The target is a helix-turn-helix domain protein from Streptomyces: MRRTTALVAEAASGAGSRCPLMSARELADFLGVPLNTVYIWNHRHQGPRAHKVGRYLRYRWPEVEAWLEARAVDRVA

The starting binder is a nanobody, numbered sequentially rather than by an antibody scheme: QLQLVESGGGLVQAGGSMRLSCAASRNSPLLYVGWHRQAPGKQRELVAKILRGIISYADSVKGRFTISRDNTKNTVYLQMNSLKVEDTAVYYCAAIEFGTLGSYWGQGTQVTVSS

A model of the two together, with the target as the first chain:
């Protein structure tokens, strides 16, 4: 099974299999955080927006990117 | 702590070119590096970013600006061509570290485009 790298490579290549949703594990791997951190974010309504698909959490690339951009410019004095 | 230092700003005539540099104080794996700008009286806006190697630009600068990265020098560049008066702003470099998600930005460098 291909991981987050395949999704990033598809965006760069513009071809191949499309997977617009990431699992919680794929998101954790992409950010370099523990999987439990992603679950804590979901429980506390923090982090990128999560979508429930059945019993699984899924994350959309554009929402993850927007969350990261907000984090990059959010300077608390 | 990771420090980012911008350089290369200044005064330039419309139609001209300028390259900004953002030097990082250490070699950290970065999830995100980007250039943002803030013109007087306006909100800070994204200009260009590299997110896990994927480059993207604000519509207002596409075709005129180019972001690039030299990992051997821990430096990110913004090449700005065909400059317009509307590009006048303070330009900030921002980064997010992989893993910790610590975010950092520099003090900014002024770019002034005169007609």

Every structure and outcome here is predicted, and none has been measured.

Q: In the binder's CDR3 loop, Gly99 makes a backbone-to-backbone hydrogen bond with target Leu31. Does Gly99Thr leave predicted binding better or worse?

A: Worse, so the starting design remains the current lead. The variant has no reliable placement on the target. Glycine can adopt backbone shapes that threonine resists, and the hydrogen bond may depend on one.

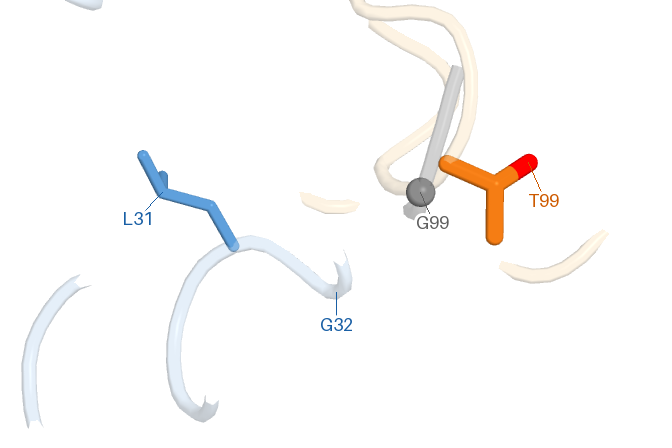
Gly99Thr is overlaid on the earlier pose near target Leu31 and Gly32, with the old residue gray, the new one orange and target residues blue. Here and below, any dashes link polar atoms that lie close in one sampled model; the text follows the consensus of the predictions, so the two can differ.

Q: Binder Leu51, in CDR2, rests against target Phe30 and Leu68. Is the Leu51Lys variant expected to hold on more tightly?

A: Seemingly not; its predicted grip loosens sharply, and no convincing bound arrangement emerges. Lysine probably pays a price for bringing its charge out of water and up against two hydrophobic side chains.

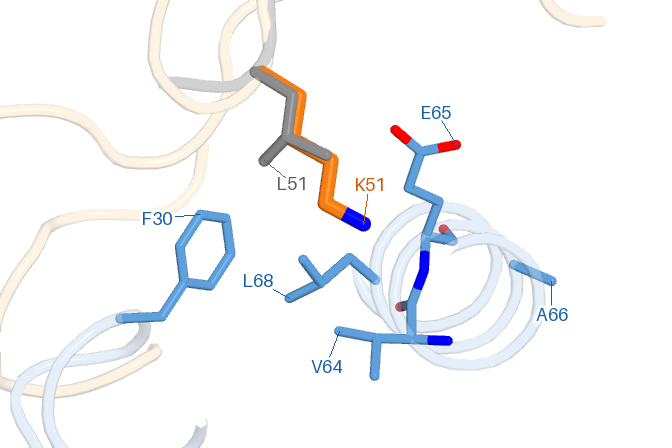
Leu51Lys is overlaid on the earlier pose near target Phe30, Glu65 and Leu68.

Q: Binder Phe98 lies against target Leu31 and Gly32, beside the hydrogen bond from binder Gly99. Do Phe98His and Gly99Pro together improve predicted binding?

A: No, they make it worse, and the new contacts are uncertain. Histidine is more polar than phenylalanine, while proline stiffens the backbone and lacks an amide hydrogen to donate. Either could be responsible.

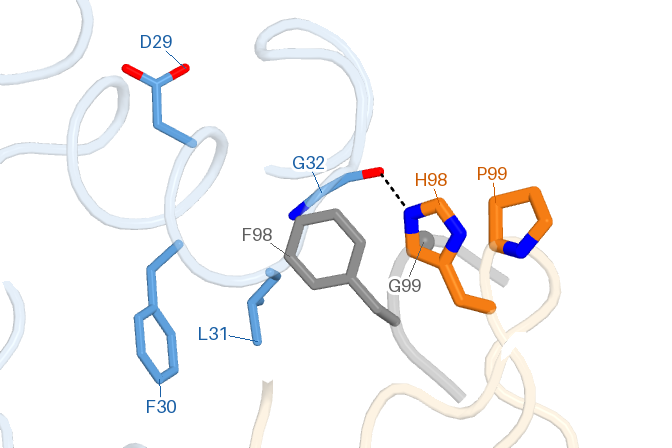
Phe98His and Gly99Pro appear beside target Asp29 through Gly32.

Q: Gly99Trp puts the largest side chain where the binder's backbone meets target Leu31. Does predicted binding drop?

A: Yes, it drops steeply. There is no dependable structure to inspect, but two backbones close enough to hydrogen-bond may leave little room for tryptophan's rings.

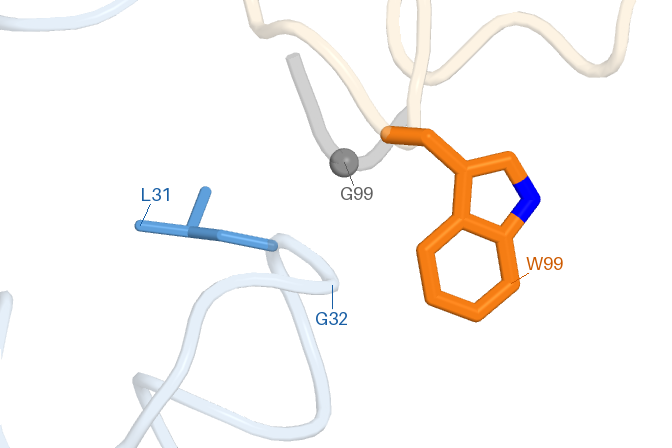
Gly99Trp is superimposed on the earlier pose beside target Leu31 and Gly32.

Q: The binder has its own Leu31, in CDR1, which touches target Phe30 and Leu68. Is Leu31Phe likely to strengthen binding?

A: No, it is predicted to weaken it greatly, and the binder's position becomes unclear. Both residues are hydrophobic, so the trouble is probably the size or flat shape of the ring.

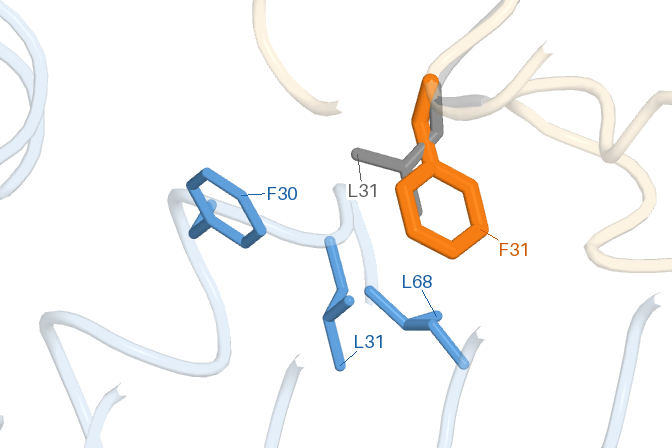
Binder Leu31Phe is overlaid on the earlier pose near target Phe30, Leu31 and Leu68.

Q: Binder Tyr32 touches target Ala72, binder Ile96 meets target Leu68, Arg71 and Ala72, and binder Phe98 covers target Leu31 and Gly32. Is predicted binding better or worse with Tyr32Ala, Ile96Leu and Phe98Ile?

A: Much worse, with no trustworthy fit to the target. Removing two aromatic rings and moving a side-chain branch may spoil the packing, though no single mutation can be blamed.

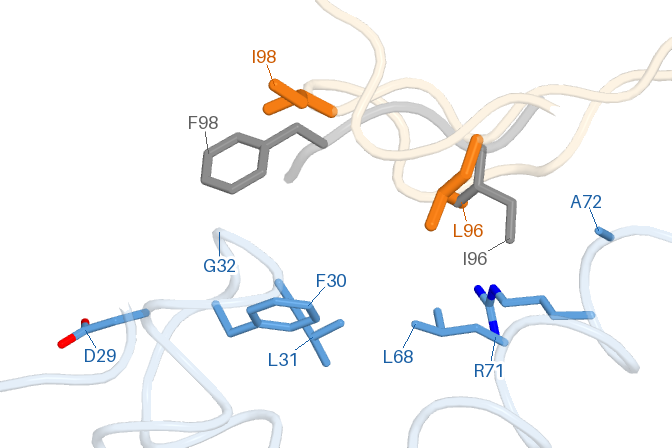
Phe98Ile and Ile96Leu are laid onto the earlier pose near target Leu31, Gly32, Leu68, Arg71 and Ala72.

Q: Binder Gly102, in CDR3, makes no lasting contact with the target. Is the Gly102Asp variant expected to hold on more tightly?

A: Seemingly yes. Predicted binding improves, and this design becomes the current lead. Asp102 has no steady partner either, and binder Ile96 loses its contact with target Arg71, so the contacts do not explain the gain. Aspartate might help settle the loop's shape.

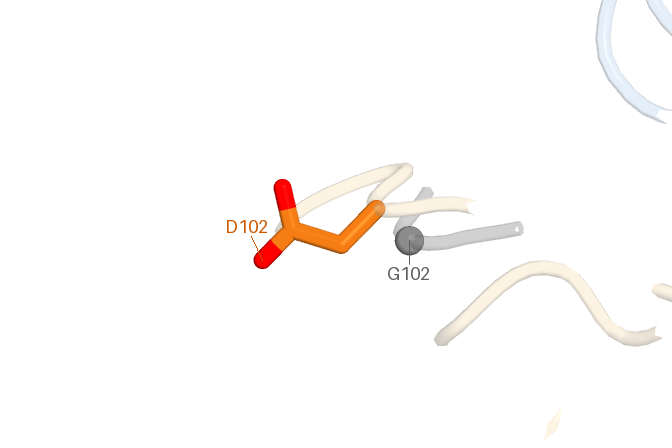
Gly102Asp is shown with no target residue near enough to draw.

Q: Binder Arg52, in CDR2, leans on target Phe30 and hydrogen-bonds to its backbone, while binder Gly99 bonds to target Leu31. Do Arg52Phe and Gly99Ile improve predicted binding?

A: No, they make it far worse, and the complex is poorly defined. Phenylalanine's ring cannot replace arginine's hydrogen bond, but the earlier designs suggest that losing Gly99 could be damaging by itself.

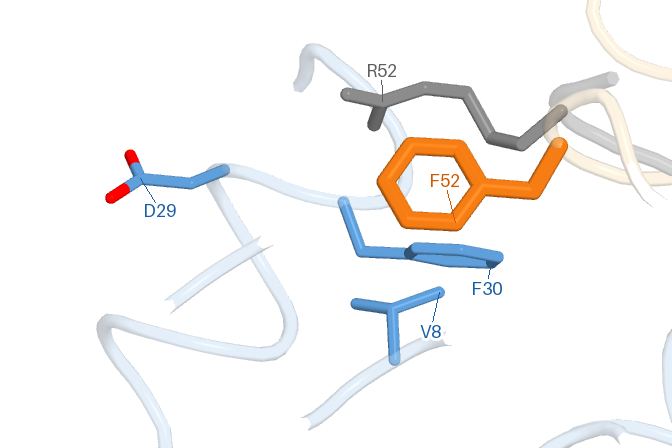
Arg52Phe is superimposed on the earlier pose near target Val8, Asp29 and Phe30.

Q: In the current lead, CDR2 residue Lys49 forms salt bridges with target Glu65 and Glu69. Does predicted binding drop with Lys49His?

A: Yes, it drops heavily, leaving no clear binding mode. Histidine is shorter and mostly uncharged at neutral pH, so it probably cannot pair with these glutamates as lysine does.

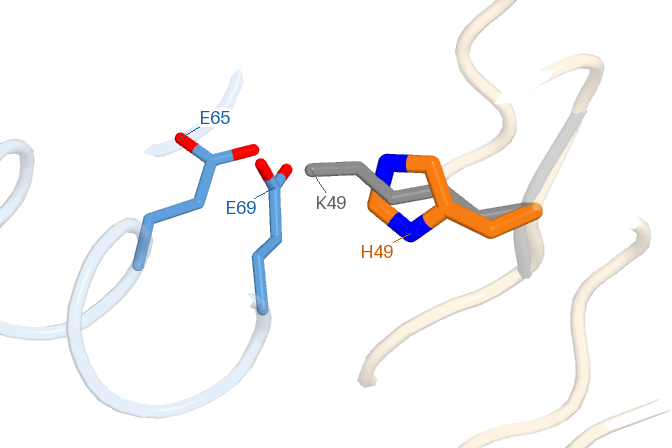
Lys49His is overlaid on the earlier pose beside target Glu65 and Glu69.

Q: Binder Leu31 now nestles among target Phe30, Leu31 and Leu68, and binder Lys49 pairs with target Glu65 and Glu69. Are Leu31Asp and Lys49Glu likely to strengthen binding?

A: No, they are predicted to weaken it severely. The new arrangement is unresolved, but both mutations look costly: one puts a charge into a hydrophobic patch, and the other points an acid at acids.

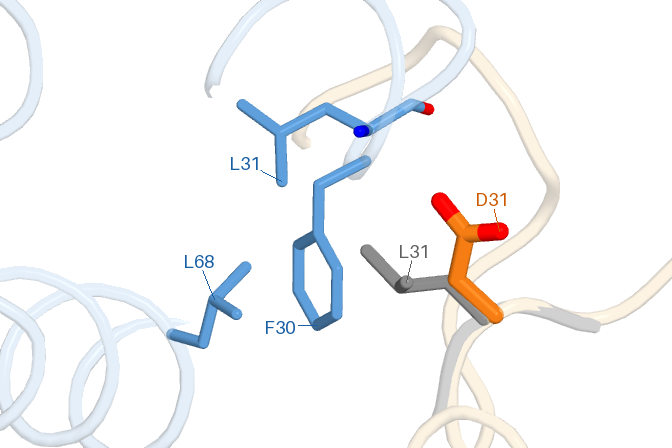
Binder Leu31Asp is laid onto the earlier pose near target Phe30, Leu31 and Leu68.

Q: Tyr32His changes the binder ring touching target Ala72, and Gly99Leu changes the residue bonded to target Leu31. Do they leave predicted binding better or worse?

A: Far worse, and the binder cannot be placed with confidence. Histidine's share is unknown, but the result again fits a need for glycine at position 99.

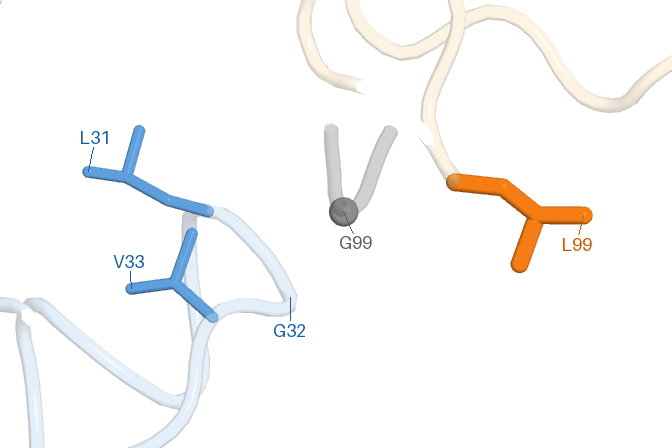
Gly99Leu is overlaid on the earlier pose beside target Leu31, Gly32 and Val33.

Q: In the current lead's CDR2, Leu51 contacts target Phe30, Trp61 and Leu68, and Ile54 touches target Ala12. Is a variant with Leu51Ile and Ile54Arg expected to grip more tightly?

A: Seemingly yes; the prediction improves, and both mutations join the current lead. Ile51 keeps leucine's partners and adds target Glu65, Arg54 lies against target Trp61, and binder Ile96 regains target Arg71. Arginine's flat, positive tip often suits an aromatic ring with acids nearby, although this design does not separate the two mutations.

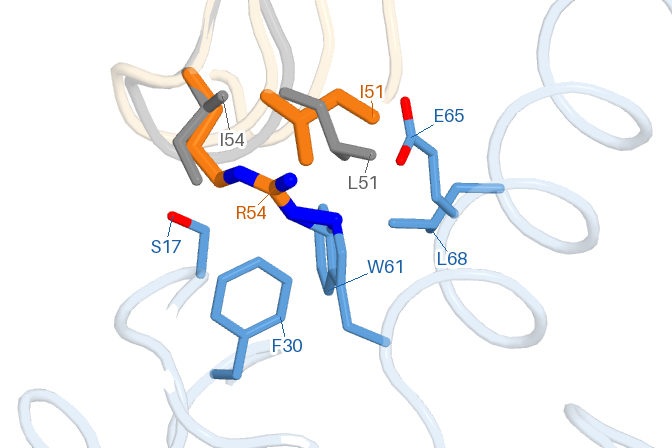
Leu51Ile and Ile54Arg appear near target Phe30, Trp61, Glu65 and Leu68, with the old binder laid onto the new pose.

Q: Binder Arg54 rests on target Trp61, and binder Phe98 on target Leu31 and Gly32. Do Arg54Leu and Phe98Pro improve predicted binding?

A: No, they make it worse. Leu54 trades Trp61 for target Val8, Ala9 and Ala12, while Pro98 only grazes target Leu31. The new hydrophobic contacts apparently fail to make up for what is lost.

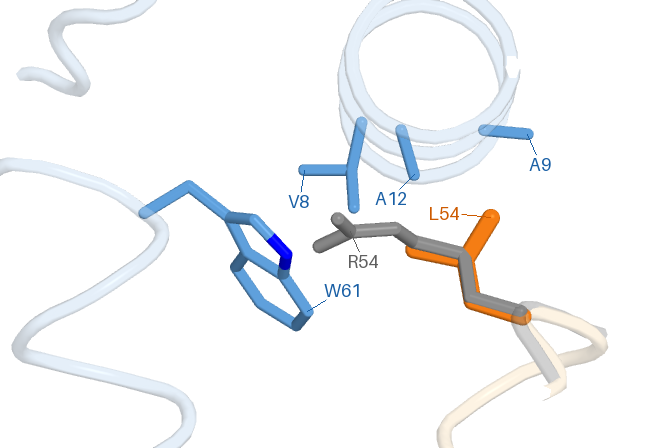
Arg54Leu appears near target Val8, Ala9, Ala12 and Trp61, with the old binder superimposed.

Q: Binder Arg52 holds target Phe30 through packing and a hydrogen bond, and binder Arg54 meets target Trp61. Does predicted binding drop with Arg52Gly and Arg54Phe?

A: Yes, it drops a long way. Gly52 hardly reaches Phe30, Phe54 only brushes Trp61, and binder Ile51 also loses Phe30. Removing two positive charges near the target's glutamates may add to the cost of this thinner packing.

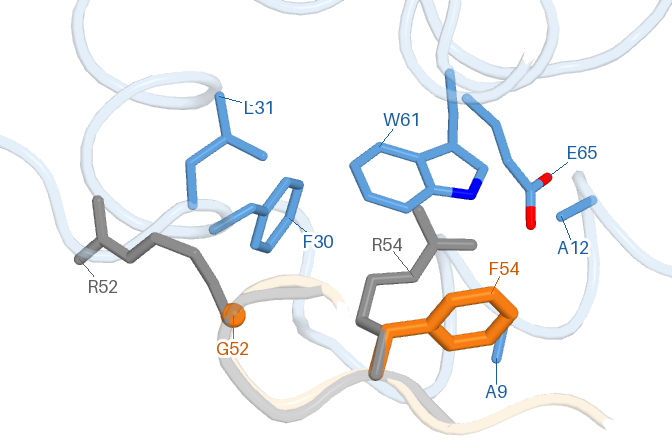
Arg52Gly and Arg54Phe appear near target Phe30, Trp61 and Glu65, with the old binder overlaid.

Q: Arg54Pro changes only the binder arginine lying on target Trp61. Is it likely to strengthen binding?

A: No, it is predicted to weaken it. Pro54 leaves Trp61 and makes just a glancing contact with target Ala12. This supports a useful role for arginine, though proline might also distort the loop.

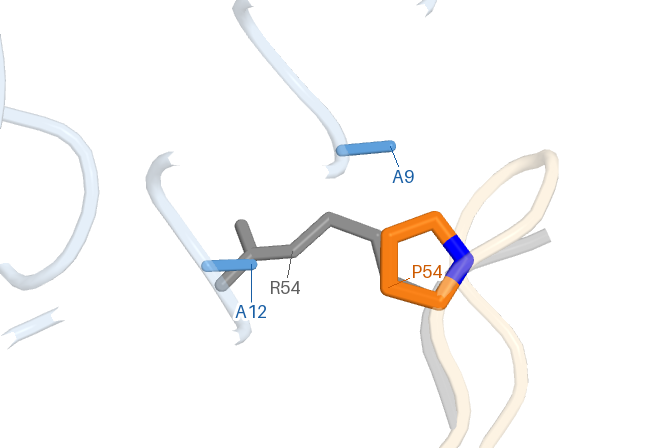
Arg54Pro appears beside target Ala9 and Ala12, with the old binder superimposed.

Q: Binder Leu31 touches target Phe30, Leu31 and Leu68, binder Arg52 bonds to target Phe30, and binder Phe98 covers target Leu31 and Gly32. Do Leu31Ile, Arg52Gly and Phe98Arg leave predicted binding better or worse?

A: Better, and all three enter the current lead. Arg98 keeps phenylalanine's contacts and adds hydrogen bonds to the backbone of target Asp29 and Phe30. Binder Ile31 and Ile51 lose Phe30, and Gly52 scarcely meets it. Binder Lys49 gives up target Glu65 and settles against Glu69, while binder Ser103 gains packing with target Arg75.

Target Asp29 and Phe30 lie near a helix end, where exposed carbonyl oxygens welcome a positive hydrogen-bond donor. Arg98 may therefore compensate for losing Arg52, though the three mutations are not separated here.

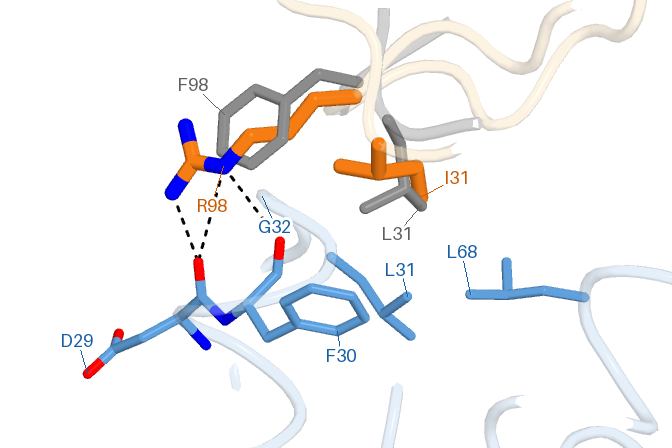
Binder Phe98Arg and Leu31Ile appear with target Asp29 through Gly32 and Leu68.

Q: Binder Arg98 bonds to target Asp29 and Phe30 while lying across target Leu31 and Gly32. Is the Arg98Leu variant expected to hold on more tightly?

A: Seemingly not; its predicted grip loosens. Leu98 keeps the packing but loses the hydrogen bonds, and binder Lys49 loses its packing against target Glu69. This single mutation suggests that arginine's polar tip adds something hydrophobic contact cannot supply.

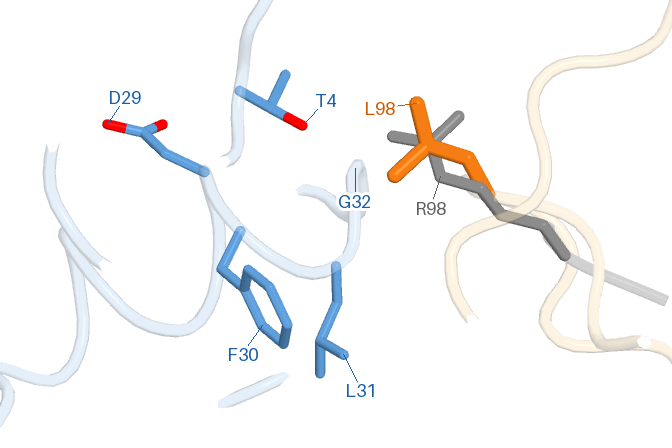
Arg98Leu appears near target Thr4 and Asp29 through Gly32.

Q: Binder Arg98 engages target Asp29 through Gly32, and binder Ser103 touches target Arg75. Do Arg98Phe and Ser103Asp improve predicted binding?

A: No, they make it much worse, and the binder shifts on the target. Phe98 contacts target Phe30, Leu31 and Gly32 without hydrogen bonds, and Asp103 touches Arg75 without forming a salt bridge. Binder Ile96 loses target Ala72 and binder Leu101 loses target Trp67, although framework Trp105 gains target Val73. The missing bonds and disturbed packing probably both matter, and either mutation could drive the shift.

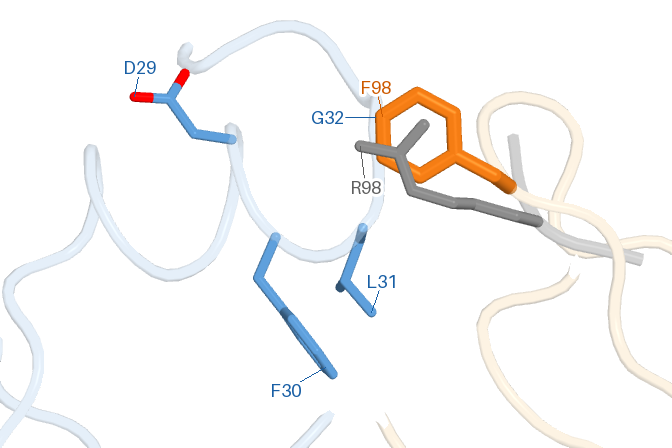
Arg98Phe appears beside target Asp29 through Gly32.

The best design overall carries Leu31Ile, Leu51Ile, Arg52Gly, Ile54Arg, Phe98Arg and Gly102Asp: QLQLVESGGGLVQAGGSMRLSCAASRNSPLIYVGWHRQAPGKQRELVAKIIGGRISYADSVKGRFTISRDNTKNTVYLQMNSLKVEDTAVYYCAAIERGTLDSYWGQGTQVTVSS

It is predicted to bind far better than the starting nanobody, and its interface is modelled with moderate confidence.

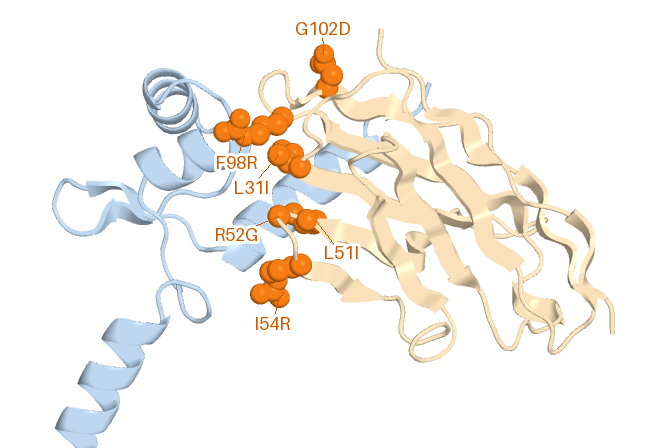
The final complex shows the target in pale blue and the binder in pale orange, with side chains that differ from the start as orange spheres.

Along target Asp29 through Gly32, the predictions favor a binder that hydrogen-bonds to the backbone, using arginine at position 98 and glycine at 99. Beside these bonds, they favor aliphatic packing: binder Ile31 on target Leu31 and Leu68, and binder Ile96 on target Leu68 and Ala72. Binder Leu101 reaches target Leu31, Val33, Trp41 and Trp67, and the binder's Tyr32 and Trp105 rings meet target Ala72, though Leu101 and Trp105 are never varied.

Facing the target's acidic helix, positive side chains are favored. In the final model, binder Lys49 pairs with target Glu69, and binder Arg54 rests on target Trp61 while pairing with Glu65. Binder position 51, also against Glu65, does well with isoleucine, and aspartate is favored at 102 for reasons the contacts do not reveal.

The predictions argue against replacing binder Gly99, putting an aromatic ring or probably an acid at 31, placing lysine at 51, or removing the positive side chains at 49, 54 and 98.